Client: The target is the bacterial enamine deaminase RidA: MKIISTPNAPTPAGHYSQAIVYGGVVYVSGMLGIDPEHPDADPGGAGRQTRQALANVAAVLEEAGADLNCIVRMTVFVSGHELWGEVNAAYAEVMGDHRPARAIVPVQSFRPPYLVEIVATATLGN

The starting minibinder is: GWRKLMAKAKKEAKKLAPKLEKLFKKNGFEVLDVFVLPYKMSDDPNVAIAGVSVRVKDKKTGKKYTINVTLNVKQ

Predicted complex (target, then binder):
């Protein structure tokens, strides 16, 4: 079991790792749209937060030896169903032709001002 | 290897972003946002893909566009 840690993604703010690698699978923790270089900056709207959350996922995957193309499962939590369109558009912009198994799940809220959290599972092999 | 190539792609995209902002501002657009997109390897192990997303508003028409610039970065 390998613990992933990189300064290029947000520092964990709790009792968890950025990702765990086990059995050729990368289990990425939920990533908010926090800019790791400016963690106190205004994260912007849901679209910008989605792009940043995916960039944080990508940074963790890079440390594990993967990239966004390696993702097989993606769960996107959004703070209200009204954000679905903006989040989906930003997601598609970043992911391009890669279409992992995906769910977008409306939830109540995150700690302000965050609107989006992304959990990813990737494979290193095959 | 690929870590160096992805780092190079990141560096090139970060360098390009302010140039794109300046270019669109000079050419009749209000620039709403510039974002360096996450990098990834292409199907070619010697090529990494990076990009910059530029969100703009045409000052004449008020229309908004998202313009994505893709970089294929080689070793």
């Amino acid at each position: 079991m390998k613990i992933i840690s990189t300064p290029n993604a947000p520092t964990p703010a709790g009792h968890y790792s950025q990702a765990i690698v086990y059995g050729g699978v990368v289990y990425v923790s939920g990533m908010l749209g926090i800019d790791p270089e400016h963690p106190d900056a205004d994260p912007g709207g849901a679209g910008r937060q989605t792009r940043q959350a995916l960039a944080n996922v990508a940074a963790v995957l890079e440390e594990a030896g993967a990239d966004l193309n390696c993702i097989v499962r993606m769960t996107v939590f959004v703070s209200g169903h009204e954000l679905w369109g903006e989040v989906n558009a930003a997601y598609a912009e970043v992911m391009g032709d890669h279409r992992p198994a995906r769910a977008i799940v409306p939830v109540q809220s995150f700690r302000p001002p965050y609107l989006v959290e992304i959990v990813a599972t990737a494979t290193l092999g095959n | 290897g690929w870590r160096k190539l992805m780092a190079k792609a990141k560096k090139e995209a970060k360098k390009l972003a302010p140039k794109l902002e300046k270019l669109f501002k000079k050419n009749g657009f209000e620039v709403l946002d510039v974002f360096v997109l996450p990098y990834k390897m292409s199907d070619d192990p010697n090529v990494a893909i990076a990009g910059v997303s530029v969100r703009v508003k045409d000052k004449k028409t008020g229309k908004k566009y998202t313009i994505n610039v893709t970089l294929n970065v080689k070793q």

Consultant: Every structure and outcome here comes from prediction, not from measurement.

Client: How does the mutant R3E+K40L fare?

Consultant: It ranks far lower than the start. Binder R3, in the first helix, hydrogen-bonds to the backbone of target E62, while K40, in a loop, grazes target D67, N69, V94 and M95. The mutant cannot be placed reliably. Losing two positive charges near acidic residues may hurt, but neither edit can be singled out.

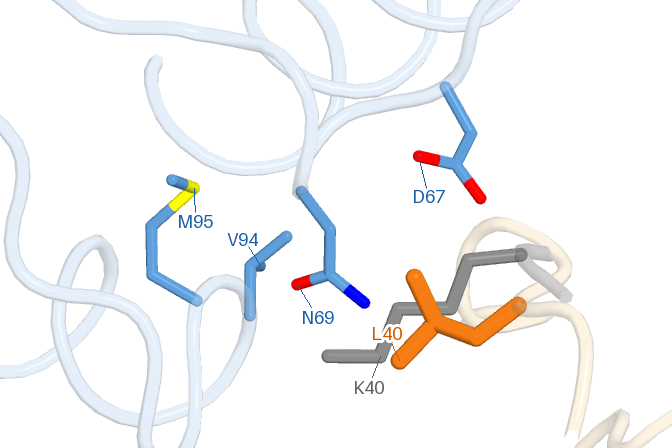
K40L beside target D67, N69, V94 and M95, with the old side chain gray, the new one orange and target residues blue. Each close-up shows one of several predicted models, with close polar atoms joined by dashes; the discussion ignores those that don't recur across predictions.

Client: What about F35M?

Consultant: It underperforms the start in silico. F35, on the binder's first strand, lies against target R48, R51 and Q52, and with methionine the binding mode becomes uncertain. A flat ring probably covers those long side chains better than a flexible chain does.

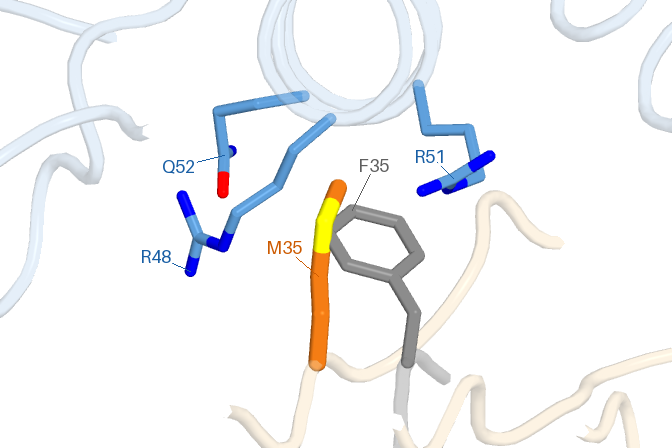
F35M with target R48, R51 and Q52.

Client: And Y39V?

Consultant: It is expected to enhance affinity greatly, and becomes the best design so far. The loop tyrosine only brushes target E62 and D67, and valine makes no lasting contact. However, neighboring binder K40 gains a hydrogen bond to the backbone of target V94, so the smaller residue may help the loop settle.

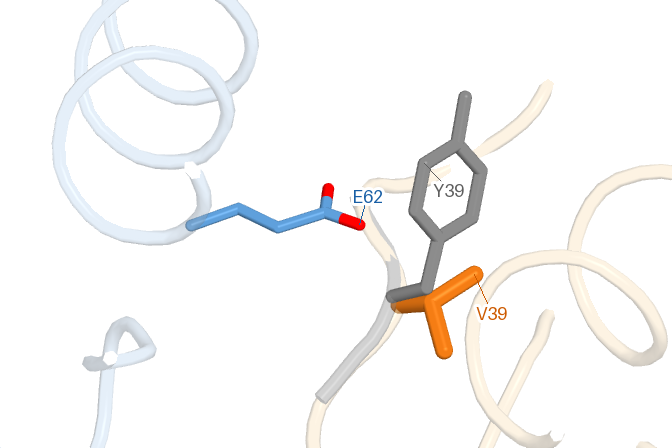
Y39V near target E62.

Client: What does adding M6Q+M41I do?

Consultant: The modelled interaction gets weaker than with Y39V alone. M6, in the binder's helix, rests against target E62, which glutamine only skims. In the loop, I41 keeps the backbone hydrogen bonds that M41 makes to target D67 and N69, while binder K40 shifts its packing from target D67 to L68. Looser helix packing is a plausible cause, though the edits are not separated.

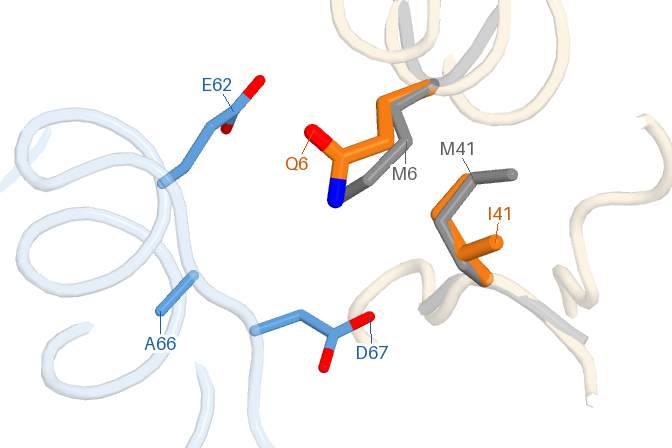
M6Q+M41I with target E62, A66 and D67.

Client: How about D33W+T66N?

Consultant: That pair is computed to be highly unfavorable. D33, on the binder's first strand, forms a salt bridge with target R48, whereas T66, on the third, hardly reaches target E93. No dependable pose emerges for the mutant. Trading a charge partner for a bulky ring could explain this, but T66N may contribute.

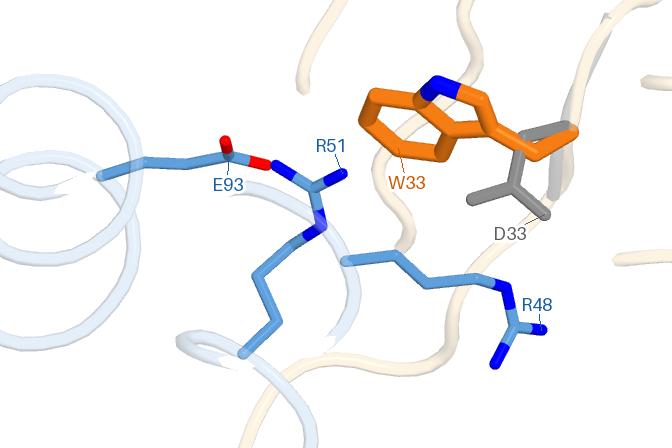
D33W laid onto the earlier design's pose, with target R48, R51 and E93.

Client: What happens with F35H?

Consultant: It ranks far below the best design so far. Phenylalanine's packing on target R48, R51 and Q52 gives way to an uncertain placement. Histidine is smaller and more polar, which suggests that a ring alone is not enough.

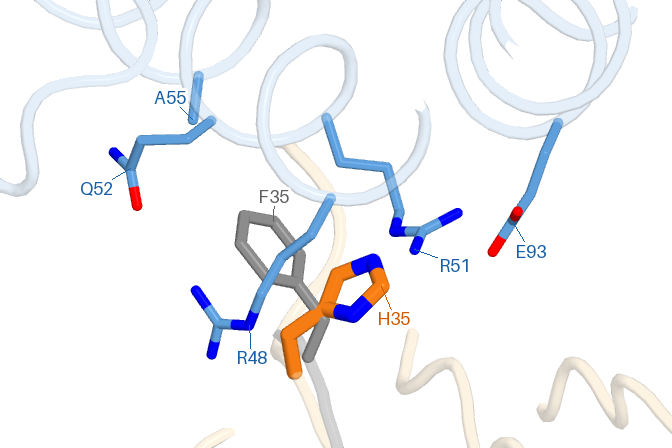
F35H laid onto the earlier design's pose, with target R48, R51, Q52, A55 and E93.

Client: And V34L+M41R?

Consultant: This mutant is expected to reduce affinity. At binder strand position 34, either residue just grazes target R48. R41 keeps the backbone bonds to target D67 and N69, packs against D67 and adds a hydrogen bond to the backbone of target G65. These contacts do not explain the decline.

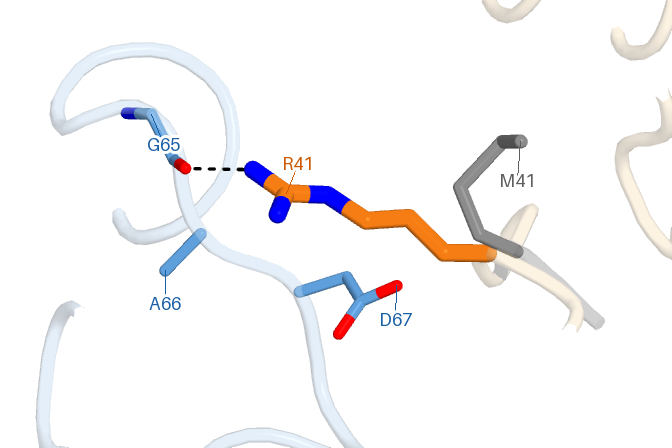
M41R with target G65, A66 and D67.

Client: What does K40Y do?

Consultant: It underperforms in silico. Tyrosine still lies against target D67, but loses lysine's hydrogen bonds to the backbone of target V94 and M95. Those residues end a helix, where exposed carbonyls probably favor a flexible, positively charged donor.

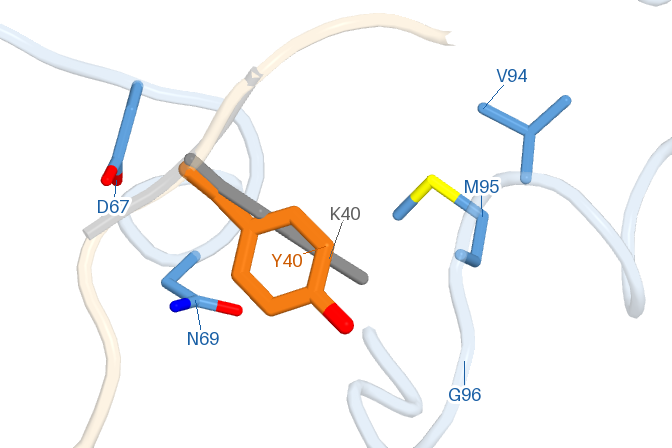
K40Y with target D67, N69, V94, M95 and G96.

Client: How does K40R+R55H compare?

Consultant: It ranks higher, and both edits join Y39V in the best design so far. R40 keeps the bonds to target V94 and M95 and extends its packing from D67 to N69 and M95. On the binder's second strand, R55 pairs with target E93 but sits near the like charge of target R51, whereas H55 hydrogen-bonds to both. Broader packing and reduced repulsion may each help, though their shares are unknown.

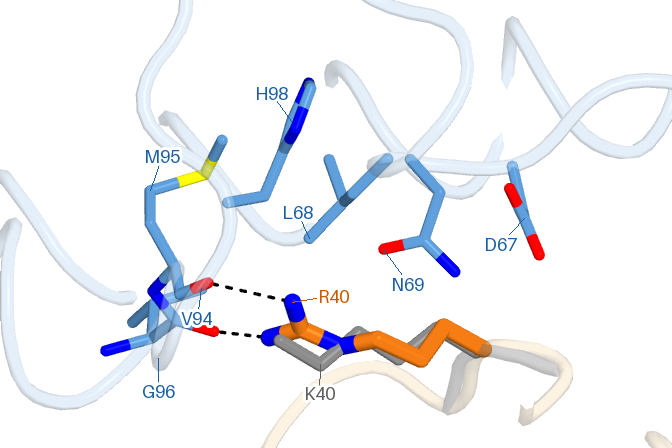
K40R with target D67, L68, N69, V94 and M95.

Client: What about H55K?

Consultant: The modelled interaction weakens. Lysine holds no steady contact, giving up histidine's bonds to target R51 and E93, and binder D33 loses its salt bridge to R51. A positive charge seems poorly suited beside that arginine.

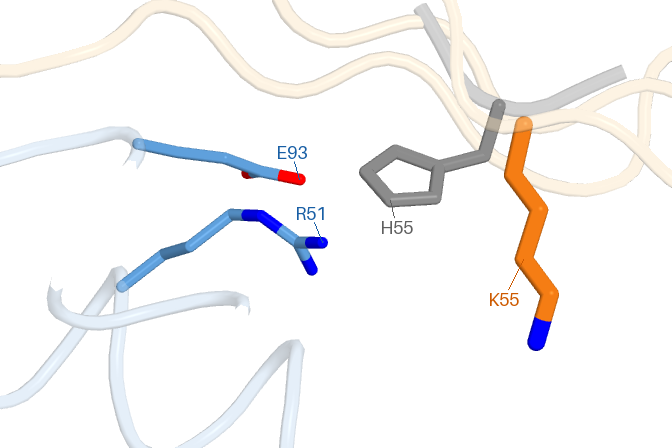
H55K with target R51 and E93.

Client: And F35D+R40I?

Consultant: It underperforms by a wide margin in silico. D35 forms a salt bridge with target R51, but loses the ring's packing on target R48, Q52 and A55 and approaches the like charge of E93. I40 cannot make arginine's side-chain bonds to target V94 and M95. Either loss could matter.

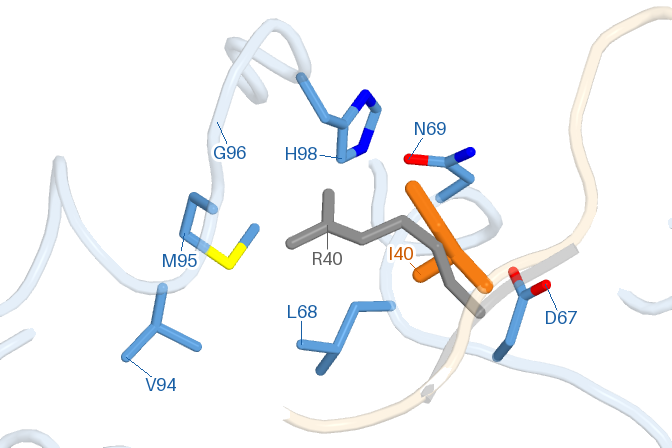
R40I with target D67, N69, V94 and M95.

Client: How does N68V do?

Consultant: It outperforms the best design so far in silico and is carried forward. On the binder's third strand, both asparagine and valine only brush target E93, so the contacts offer no explanation. Valine's preference for strands might steady the fold.

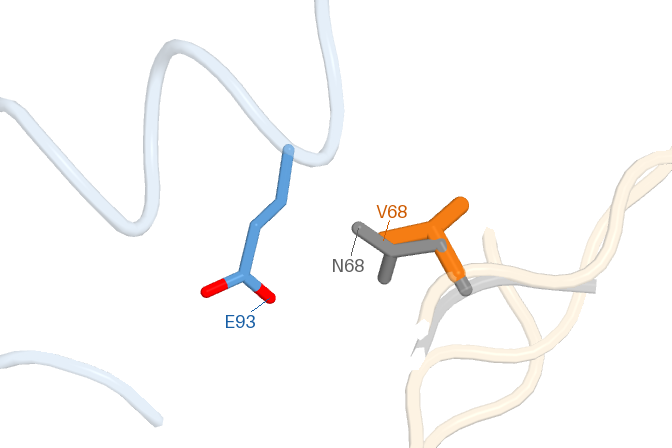
N68V near target E93.

Client: What about F35D by itself?

Consultant: It is expected to reduce affinity sharply. Aspartate makes salt bridges with target R48 and R51, but loses the ring's packing across them, Q52 and A55. Charge pairing apparently cannot replace that broad nonpolar cover.

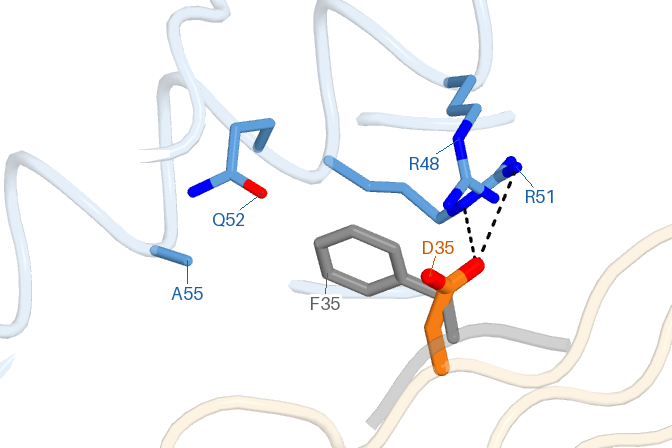
F35D with target R48, R51, Q52 and A55.

Client: And T66S?

Consultant: The ranking is essentially unchanged, so T66 stays. Threonine now packs against target E93, while serine hydrogen-bonds to it. That bond may offset lost packing, including that of binder M6 on target E62 and binder R40 on target M95.

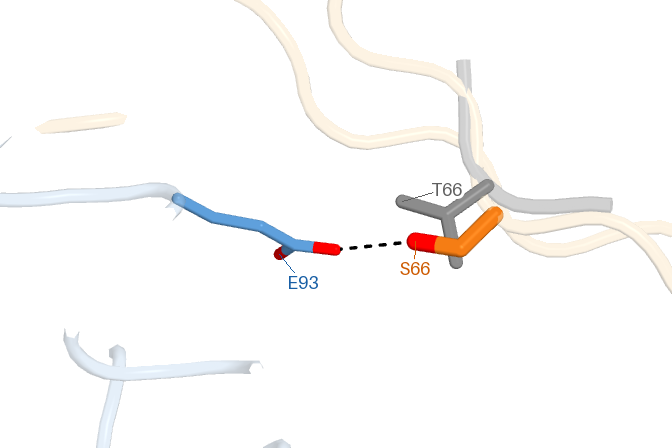
T66S beside target E93.

Client: What does R40E do?

Consultant: It is computed to be strongly unfavorable. Arginine lies against target D67, L68, N69 and M95 and bonds to the backbone of V94 and M95. Glutamate manages only a hydrogen bond to target N69. It cannot donate to carbonyls, and D67 probably repels it.

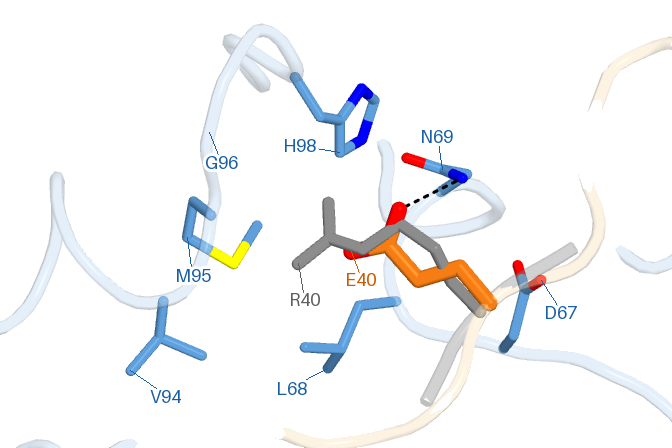
R40E with target D67, L68, N69, V94 and M95.

Client: How about F35D+K59L?

Consultant: It ranks far lower. D35 again pairs with target R48 and R51 while losing most of the ring's packing. Binder loop position 59 has no stable target contact with either residue. Since F35D alone also falls far behind, it is the likely cause.

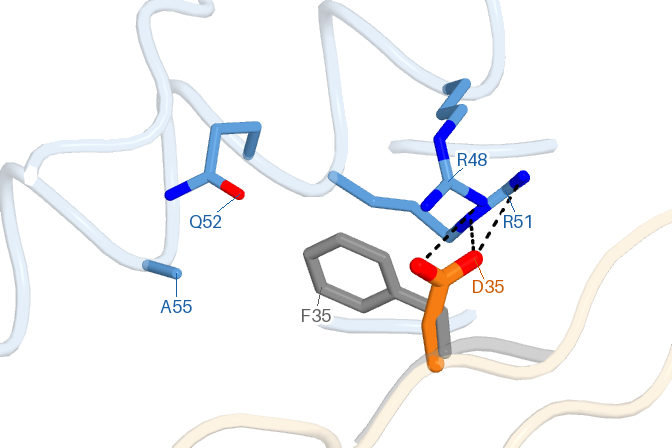
F35D with target R48, R51, Q52 and A55.

Client: Which design is best overall?

Consultant: Y39V+K40R+R55H+N68V, which ranks far above the start and has a confidently predicted interface: GWRKLMAKAKKEAKKLAPKLEKLFKKNGFEVLDVFVLPVRMSDDPNVAIAGVSVHVKDKKTGKKYTIVVTLNVKQ

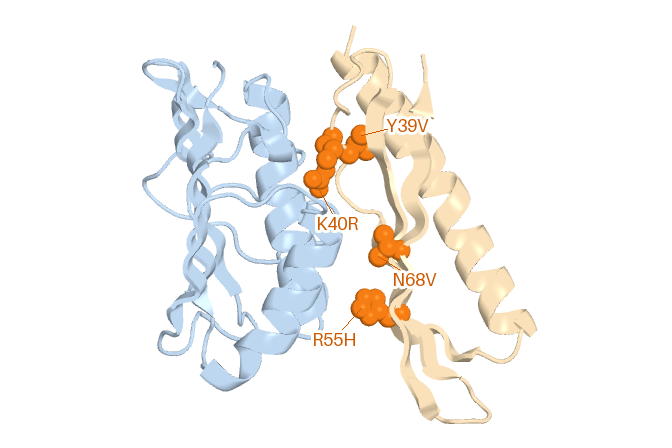
The whole final complex, with the target pale blue, the binder pale orange and side chains that differ from the start as orange spheres.

Client: What does this target want from a binder?

Consultant: The predictions favor phenylalanine at binder position 35, covering target R48, R51, Q52 and A55, with binder D33 supplying salt bridges alongside. At position 40 they favor a long, positive donor such as arginine, reaching the backbone of target V94 and M95. Histidine suits binder position 55, between target R51 and E93, and valine is preferred at 39 and 68, probably for indirect reasons.

Binder W2, R3 and M6 engage the region around target E62, binder P38 sits against target A55, A58, L68 and V94, and binder M41 bonds through its backbone. Binder S53 and T66 meet target E93, with serine tolerated at 66.

The predictions argue against methionine, histidine or aspartate at 35, acidic or hydrophobic replacements at 40, and lysine at 55. They also caution against trading broad packing for salt bridges.